# Antibody Fv design against a Micromonospora flavin reductase

Target sequence: MSTHGPVLPIWSCDGCGAPWPCATRRRELQAEFVDAPMSLALYMGSQFVRAAEDLTRAPAGTLHRRFLGWLR

Starting Fv, numbered sequentially along each chain: VH: QVQLQQSGAELVKPGASVKLSCKASGYTSKSYLIYWVKQRPGQGLEWIGEINTKDGEKNFNEKFKSKATLTVDKSSSTAYMQLSSLTSEDSAVYYCTRPHPPDYWGQGTLVTVSA VL: DIQMTQSPASLSVSVGETVTITCRASENIDDGLAWYQQKQGKSPQLLVYAADNLMDGVPSRFSGSGSGTQYSLKINSLQSEDFGSYYCQHIDSNSRTFGGGTKLEIK

A model of the two together, with the target as the first chain:
């Protein structure tokens, strides 16, 4: 279980305080989903939708880049 | 309501050590991370290091690795920073903060190093 | 280590003006940037998290923007309570570097 999970509803990283997903979490997820890139995209898409509901003062385009833009 | 209460001002001699405290109260925190930040008079902010109060893990700015020692007493909800081998460069206000949004900051502790 | 270059170092402006403070990172920081306000004699306070997410209670005249290596904090229609110092900070798994600060003074 990752120590770099999100602190809800603020979506900061529990382990380092950076905006979730932090660099460490991105690396963990890429390794975990190395053979399943579509599954990673679906997982992150579901997290983006949840985050958009919580982070009402954050612009949607920037949230999209944050949650999905690091995917290939 | 969450508050971080820091210990009072310190006047110390060069070469001595000082131990600053940061006590959390009013607390239903979901975050365990405490940062320490230095601000010299009229200057900007410098991150010193951090301690995770859940597991005691620490991370330091390399500049402060030999200067600062971070500890926590879970029973009193108090984090500590010890500064060693004090010089005039260590004269500053030192803040503790819980940096996750919403952030909480201590009021700062003034340390003055004077012969 | 990532370097954070904040500009300007100081500004002298009048109430009602619009100001922009910039922070340049030495490499891409992927929106891992916060903005703080510090009023004279007080602790810093978070204004913006993750480049452009305004904290609750922060007036909408404040906005964060940018991506990659270049980020800005904009204050529209400056109010008297907005004078003080402003700092950017890069936060990720391995970095917590502050910019040098911007002192915003009344003209």
């Amino acid at each position: 279980m990752s120590t770099h999970g999100p602190v809800l509803p603020i979506w900061s990283c529990d382990g380092c305080g950076a905006p979730w997903p932090c660099a460490t979490r991105r690396r963990e997820l890429q390794a975990e989903f190395v053979d399943a890139p579509m599954s990673l995209a679906l997982y992150m898409g579901s997290q983006f939708v949840r985050a958009a509901e919580d982070l009402t003062r954050a612009p949607a385009g920037t949230l999209h880049r944050r949650f999905l833009g690091w995917l290939r | 309501q969450v508050q971080l209460q820091q210990s009072g001002a310190e006047l110390v001699k060069p070469g001595a050590s000082v131990k600053l405290s940061c006590k959390a109260s009013g607390y239903t925190s979901k975050s365990y991370l405490i940062y320490w930040v230095k601000q010299r008079p009229g200057q900007g902010l410098e991150w010193i290091g951090e301690i995770n109060t859940k597991d005691g893990e620490k991370n330091f700015n390399e500049k402060f690795k030999s200067k600062a020692t971070l500890t926590v007493d879970k029973s009193s909800s108090t984090a500590y920073m010890q500064l060693s081998s004090l010089t005039s460069e260590d004269s500053a206000v030192y803040y503790c903060t819980r940096p996750h949004p919403p952030d909480y900051w201590g009021q700062g502790t003034l340390v003055t190093v004077s012969a | 280590d990532i370097q954070m270059t904040q500009s300007p170092a100081s500004l002298s402006v009048s109430v009602g003006e619009t100001v922009t403070i910039t922070c340049r990172a030495s490499e891409n920081i992927d929106d891992g940037l916060a903005w703080y306000q510090q009023k004279q004699g007080k602790s810093p306070q978070l204004l913006v998290y993750a480049a452009d997410n305004l904290m609750d209670g922060v007036p909408s005249r404040f906005s964060g923007s940018g991506s990659g290596t270049q980020y800005s904090l904009k204050i529209n229609s400056l109010q008297s309570e907005d004078f003080g110092s402003y700092y950017c900070q890069h936060i990720d798994s391995n970095s917590r570097t502050f910019g040098g600060g911007t002192k915003l003074e009344i003209k």

All structures and binding effects described here come from computation, not experiment.

## The VL loops

What does VL D31I + M55E + S93H do to the starting design? The modelled interaction gets much weaker. The original residues form a salt bridge with target Arg65, a backbone hydrogen bond to Arg57 and hydrogen bonds to Thr24, respectively. The variant has no reliable pose, so the responsible replacement cannot be identified.

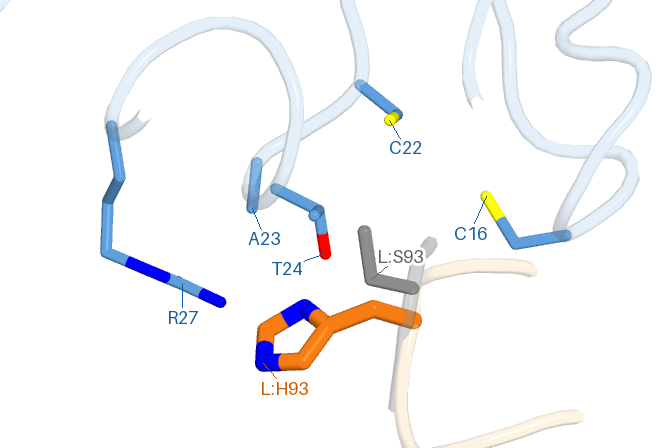
VL S93H near target Ala23, Thr24 and Arg27, with the old side chain gray, the new one orange and target residues blue. Throughout, dashed lines are the polar contacts of just the one model drawn; the text counts only contacts that most of the models share.

How does VL I91T fare alone? The predicted effect is strongly negative. VL Ile91 rests against target Ala18, whereas the smaller, more polar threonine yields no dependable pose. This suggests that the position needs nonpolar bulk. The starting design remains the running best.

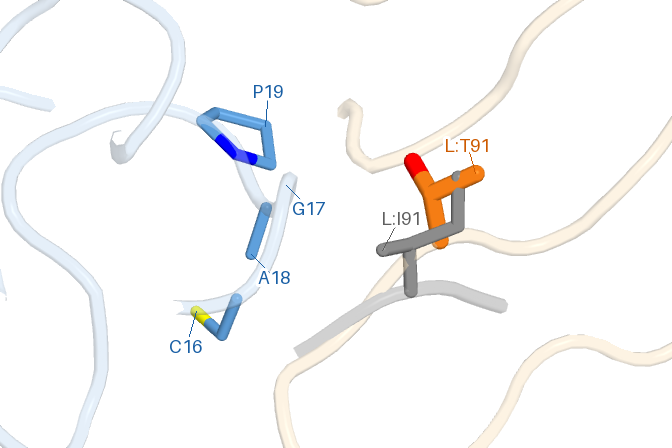
VL I91T beside target Gly17, Ala18 and Pro19.

What happens with VL D52W + D92G? The modelled interaction gets much stronger, and the pair enters the running best. VL Asp52 touches target Pro59 and hydrogen-bonds to Thr62; tryptophan spreads across Leu55, Arg57, Ala58 and Pro59. VL position 92 only grazes the target before and after.

Broad packing by the large ring plausibly outweighs lost contacts, including the salt bridge from VL Asp30 to target Arg26, though the glycine may also contribute.

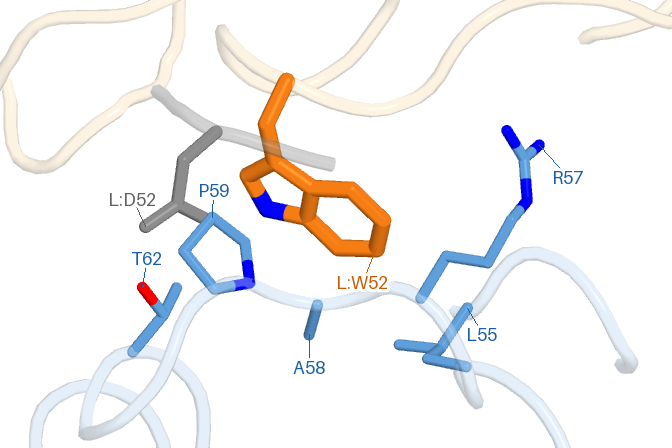
VL D52W with target Leu55, Arg57, Ala58, Pro59 and Thr62.

## CDR-L2 and the VH loops

What follows from VH P101G + VL L54F? The predicted effect is strongly negative. VH Pro101 packs against target Ile10, which glycine scarcely reaches. VL Phe54 adds contact with target Arg57, but VL Trp52 loses both that residue and Leu55. The phenylalanine may compete with the tryptophan, while glycine may loosen CDR-H3.

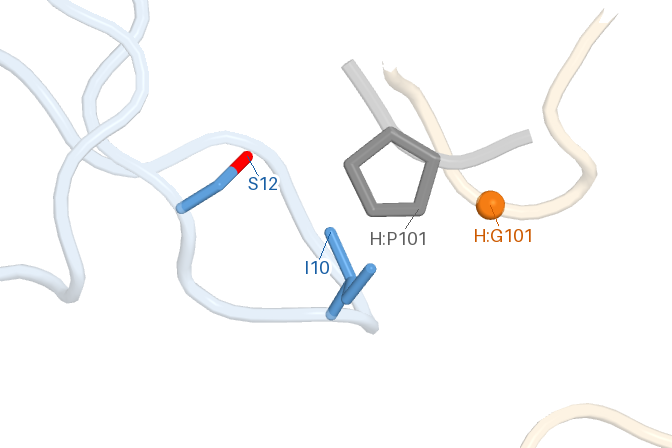
VH P101G near target Ile10 and Ser12.

How about VH Y35F + VL W52Y + VL N53K? The modelled interaction becomes much weaker. The pose shifts, and the smaller ring of VL Tyr52 retains only target Arg57 from the tryptophan's patch. VH Phe35 and VL Lys53 lose their predecessors' faint contacts. Reduced packing is a plausible cause, but the replacements are not tested separately.

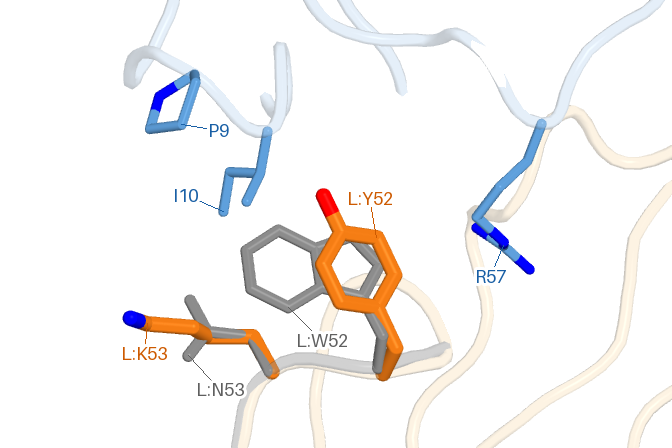
VL W52Y + N53K near target Pro9, Ile10 and Arg57, with the old binder laid onto the new pose.

What does VH S31G + VL A50V change? The predicted effect is large and negative. VH position 31 loses a marginal contact with target Asp14. VL Ala50 sits against target Pro19, whereas valine merely brushes Ile10 and Ser12. Neighbouring VL Tyr49 also loses Pro19 and its hydrogen bond to the Ala18 backbone, suggesting that the branched valine crowds this spot.

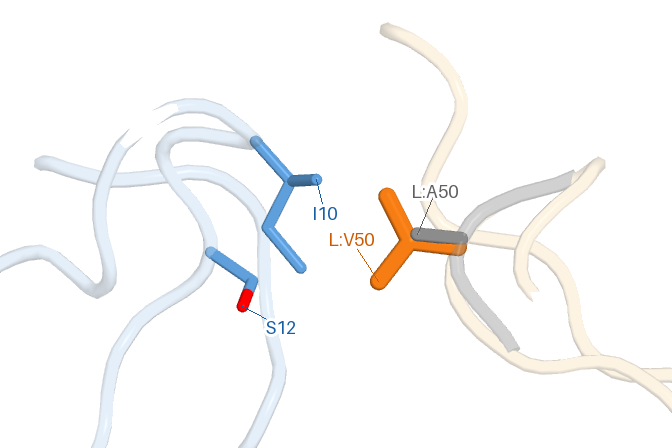
VL A50V near target Ile10 and Ser12, with the old binder laid onto the new pose.

## CDR-L3 and CDR-H3

What comes of VL S93D? The modelled interaction gets stronger, and the replacement joins the running best. Serine hydrogen-bonds to the backbone of target Ala23 and Thr24. Aspartate bonds to both backbone and side chain of Thr24, packs against Cys16 and forms a salt bridge with Arg27. VL Asp30 also regains target Arg26. Negative charge appears to suit this arginine-bearing helix.

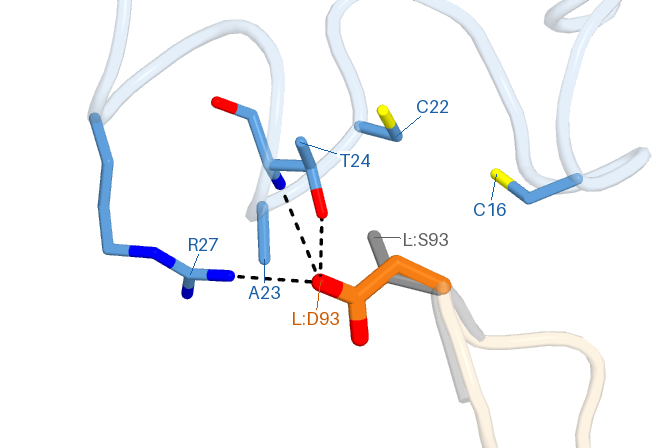
VL S93D with target Cys16, Ala23, Thr24 and Arg27.

What is the effect of VH P102R? It is predicted to be strongly negative. Neither residue holds a steady target contact, although VH His100 loses its hydrogen bond to the target Cys13 backbone. The contacts explain little here; proline may support the loop's shape.

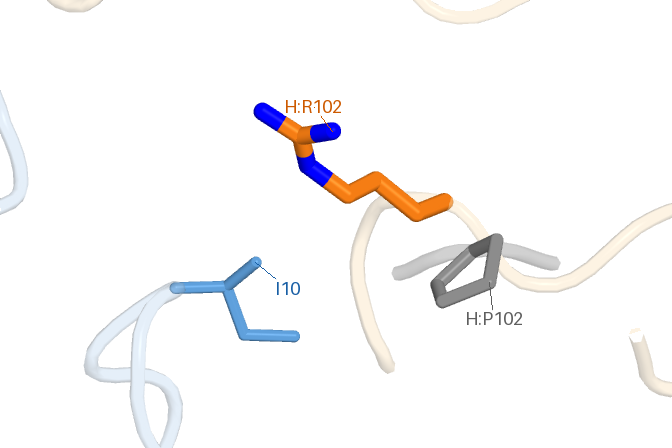
VH P102R with target Ile10.

How does VH H100Q + VL W52D compare? The modelled interaction is much weaker. Like histidine, glutamine bonds to the target Cys13 backbone, but it trades contact with Asp14 for Ser12. Returning VL position 52 to aspartate gives up its packing on target Leu55, Arg57 and Ala58. That loss fits an important role for tryptophan, without clearing the glutamine.

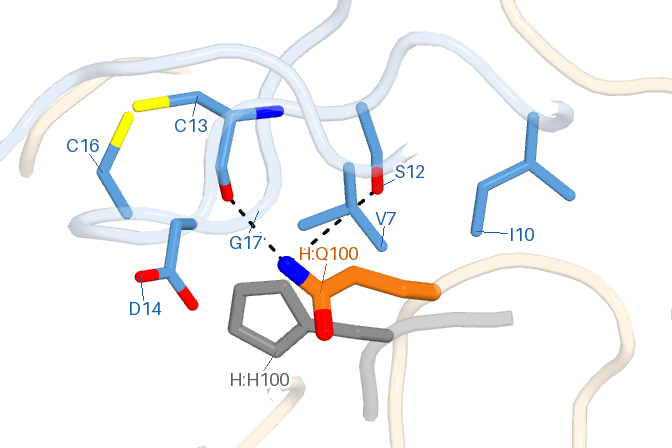
VH H100Q among target Ser12, Cys13, Asp14 and Gly17.

What does VH P101G + VL I91V do? The predicted effect is negative. Glycine again gives up firm contact with target Ile10, and valine only skims Gly17 and Ala18, where isoleucine packs. Both replacements shrink nonpolar side chains, probably leaving a looser fit.

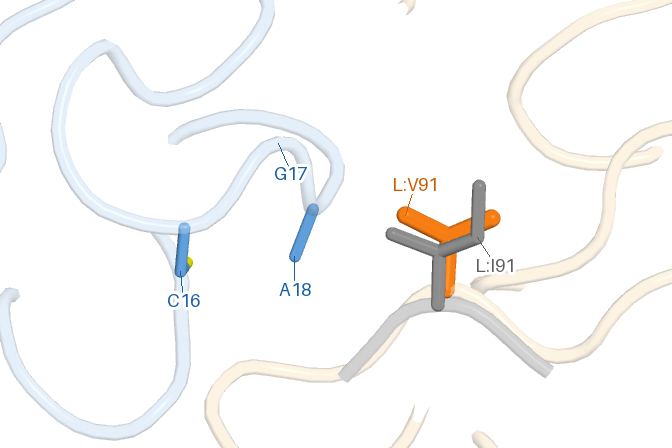
VL I91V beside target Cys16, Gly17 and Ala18.

And VL M55L + I91V? The modelled interaction gets much weaker. VL Leu55 makes a backbone hydrogen bond to target Arg57, where methionine has no steady contact. Valine keeps target Ala18 but loses Gly17, and the VL Asp30 salt bridge disappears. The result again suggests a preference for isoleucine, though valine is never tried alone.

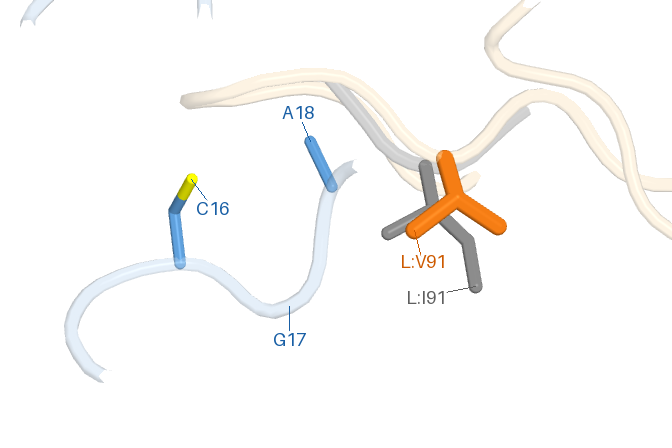
VL I91V, from the pair with M55L, near target Gly17 and Ala18.

## Around target Ile10

What happens with VL N53L? The modelled interaction is essentially unchanged, so the running best keeps asparagine. That residue barely reaches target Leu55, while leucine packs against Ile10. An added nonpolar contact need not bring a predicted gain.

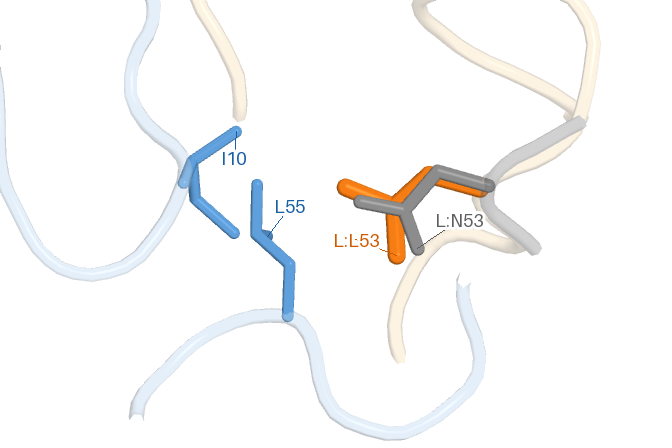
VL N53L with target Ile10 and Leu55.

How does VH P101L + VL R96W fare? The predicted effect is strongly negative. Beforehand, VH Pro101 packs on target Ile10 and VL Arg96 hydrogen-bonds to the Cys16 backbone. Afterwards, no trustworthy pose emerges. Tryptophan may fit poorly in place of a flexible hydrogen-bond donor, or leucine may disturb CDR-H3.

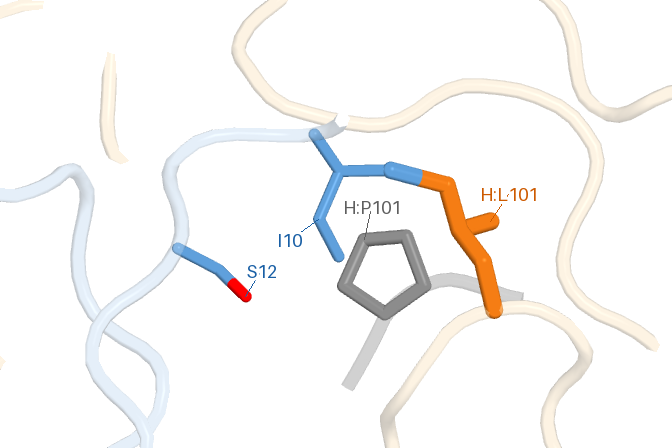
VH P101L near target Ile10 and Ser12.

## Target Asp14 and the surrounding interface

What results from VH Y32R + VL D31L + VL G92S? The modelled interaction weakens greatly. VL Leu31 exchanges the salt bridge with target Arg65 for packing on Thr62 and Arg66. VH Arg32 barely reaches target Asp14, and VL position 92 stays marginal. The lost charge pair is a likely contributor, as is VL Trp52 losing target Leu55 and Arg57.

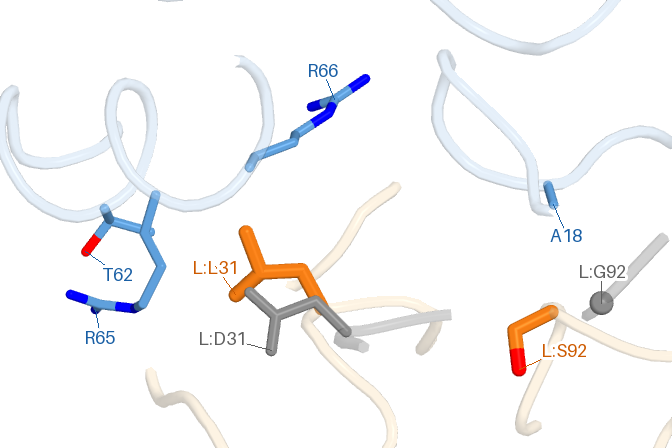
VL D31L + G92S with target Ala18, Thr62, Arg65 and Arg66.

What about VH H100R + VH P101L + VL G32A? The predicted effect is heavily negative. Arginine gains a salt bridge with target Asp14 but drops histidine's contacts with Cys13 and Gly17. Leucine still packs on target Ile10, and alanine firms up contact with Pro19. However, VL Trp52 again loses target Leu55 and Arg57, so the added bulk may disturb the wider fit.

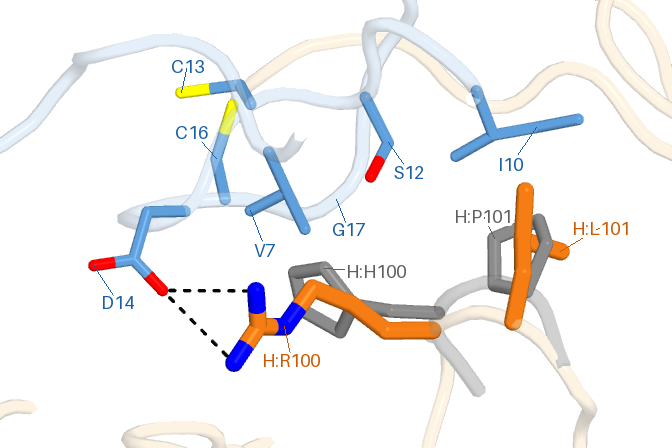
VH H100R + P101L near target Ile10, Cys13, Asp14 and Gly17.

What does VH S31D + VH H100K + VL R96K do? The modelled interaction gets stronger, and all three enter the running best. VH Lys100 gives up the hydrogen bond to target Cys13 but forms a salt bridge with Asp14 while still packing on Asp14 and Gly17. VL Lys96 preserves arginine's bond to the target Cys16 backbone, and VH Asn52 gains one to the Gly15 backbone.

VH Asp31 trades a backbone hydrogen bond to target Asp14 for a potentially repulsive approach to it. The new salt bridge may outweigh this, but no replacement can be credited individually.

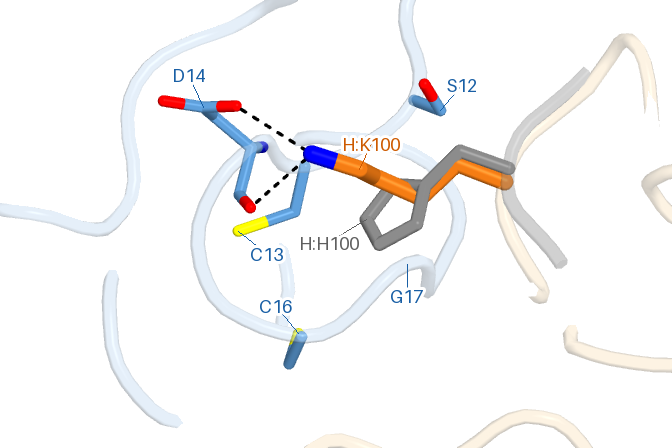
VH H100K with target Cys13, Asp14 and Gly17.

## The interface as a whole

The best design overall carries VH S31D + H100K and VL D52W + D92G + S93D + R96K. Its modelled interaction is much stronger than the starting design's, and its interface is predicted with confidence.

Final sequence: VH: QVQLQQSGAELVKPGASVKLSCKASGYTSKDYLIYWVKQRPGQGLEWIGEINTKDGEKNFNEKFKSKATLTVDKSSSTAYMQLSSLTSEDSAVYYCTRPKPPDYWGQGTLVTVSA VL: DIQMTQSPASLSVSVGETVTITCRASENIDDGLAWYQQKQGKSPQLLVYAAWNLMDGVPSRFSGSGSGTQYSLKINSLQSEDFGSYYCQHIGDNSKTFGGGTKLEIK

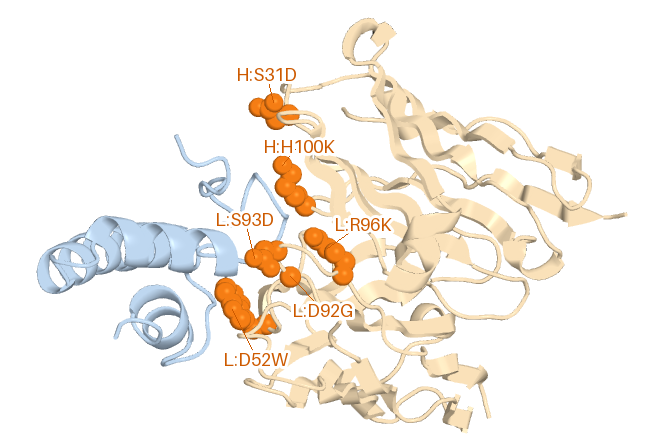
The final complex, with the target pale blue, the binder pale orange and side chains that differ from the start as orange spheres.

The predictions favor matched charges: aspartates at VL 30, 31 and 93 facing target Arg26, Arg65 and Arg27, and lysine at VH 100 facing Asp14. Of these, only VL Asp93 is tested alone.

They also favor a large aromatic side chain at VL 52, with tryptophan covering target Leu55, Arg57, Ala58, Pro59 and Thr62. The target stretch from Ile10 to Pro19 appears to want close packing from VL Tyr49, small VL Ala50, nonpolar VL Ile91 and VH Pro101, together with backbone hydrogen bonds from VL Tyr49 and a flexible donor at VL 96.

The predictions argue against threonine at VL 91 and arginine at VH 102. With less certainty, because these come in combinations, they disfavor replacing VH Pro101, shrinking VL Ile91 or Trp52, enlarging VL Ala50 and removing the charge at VL 31.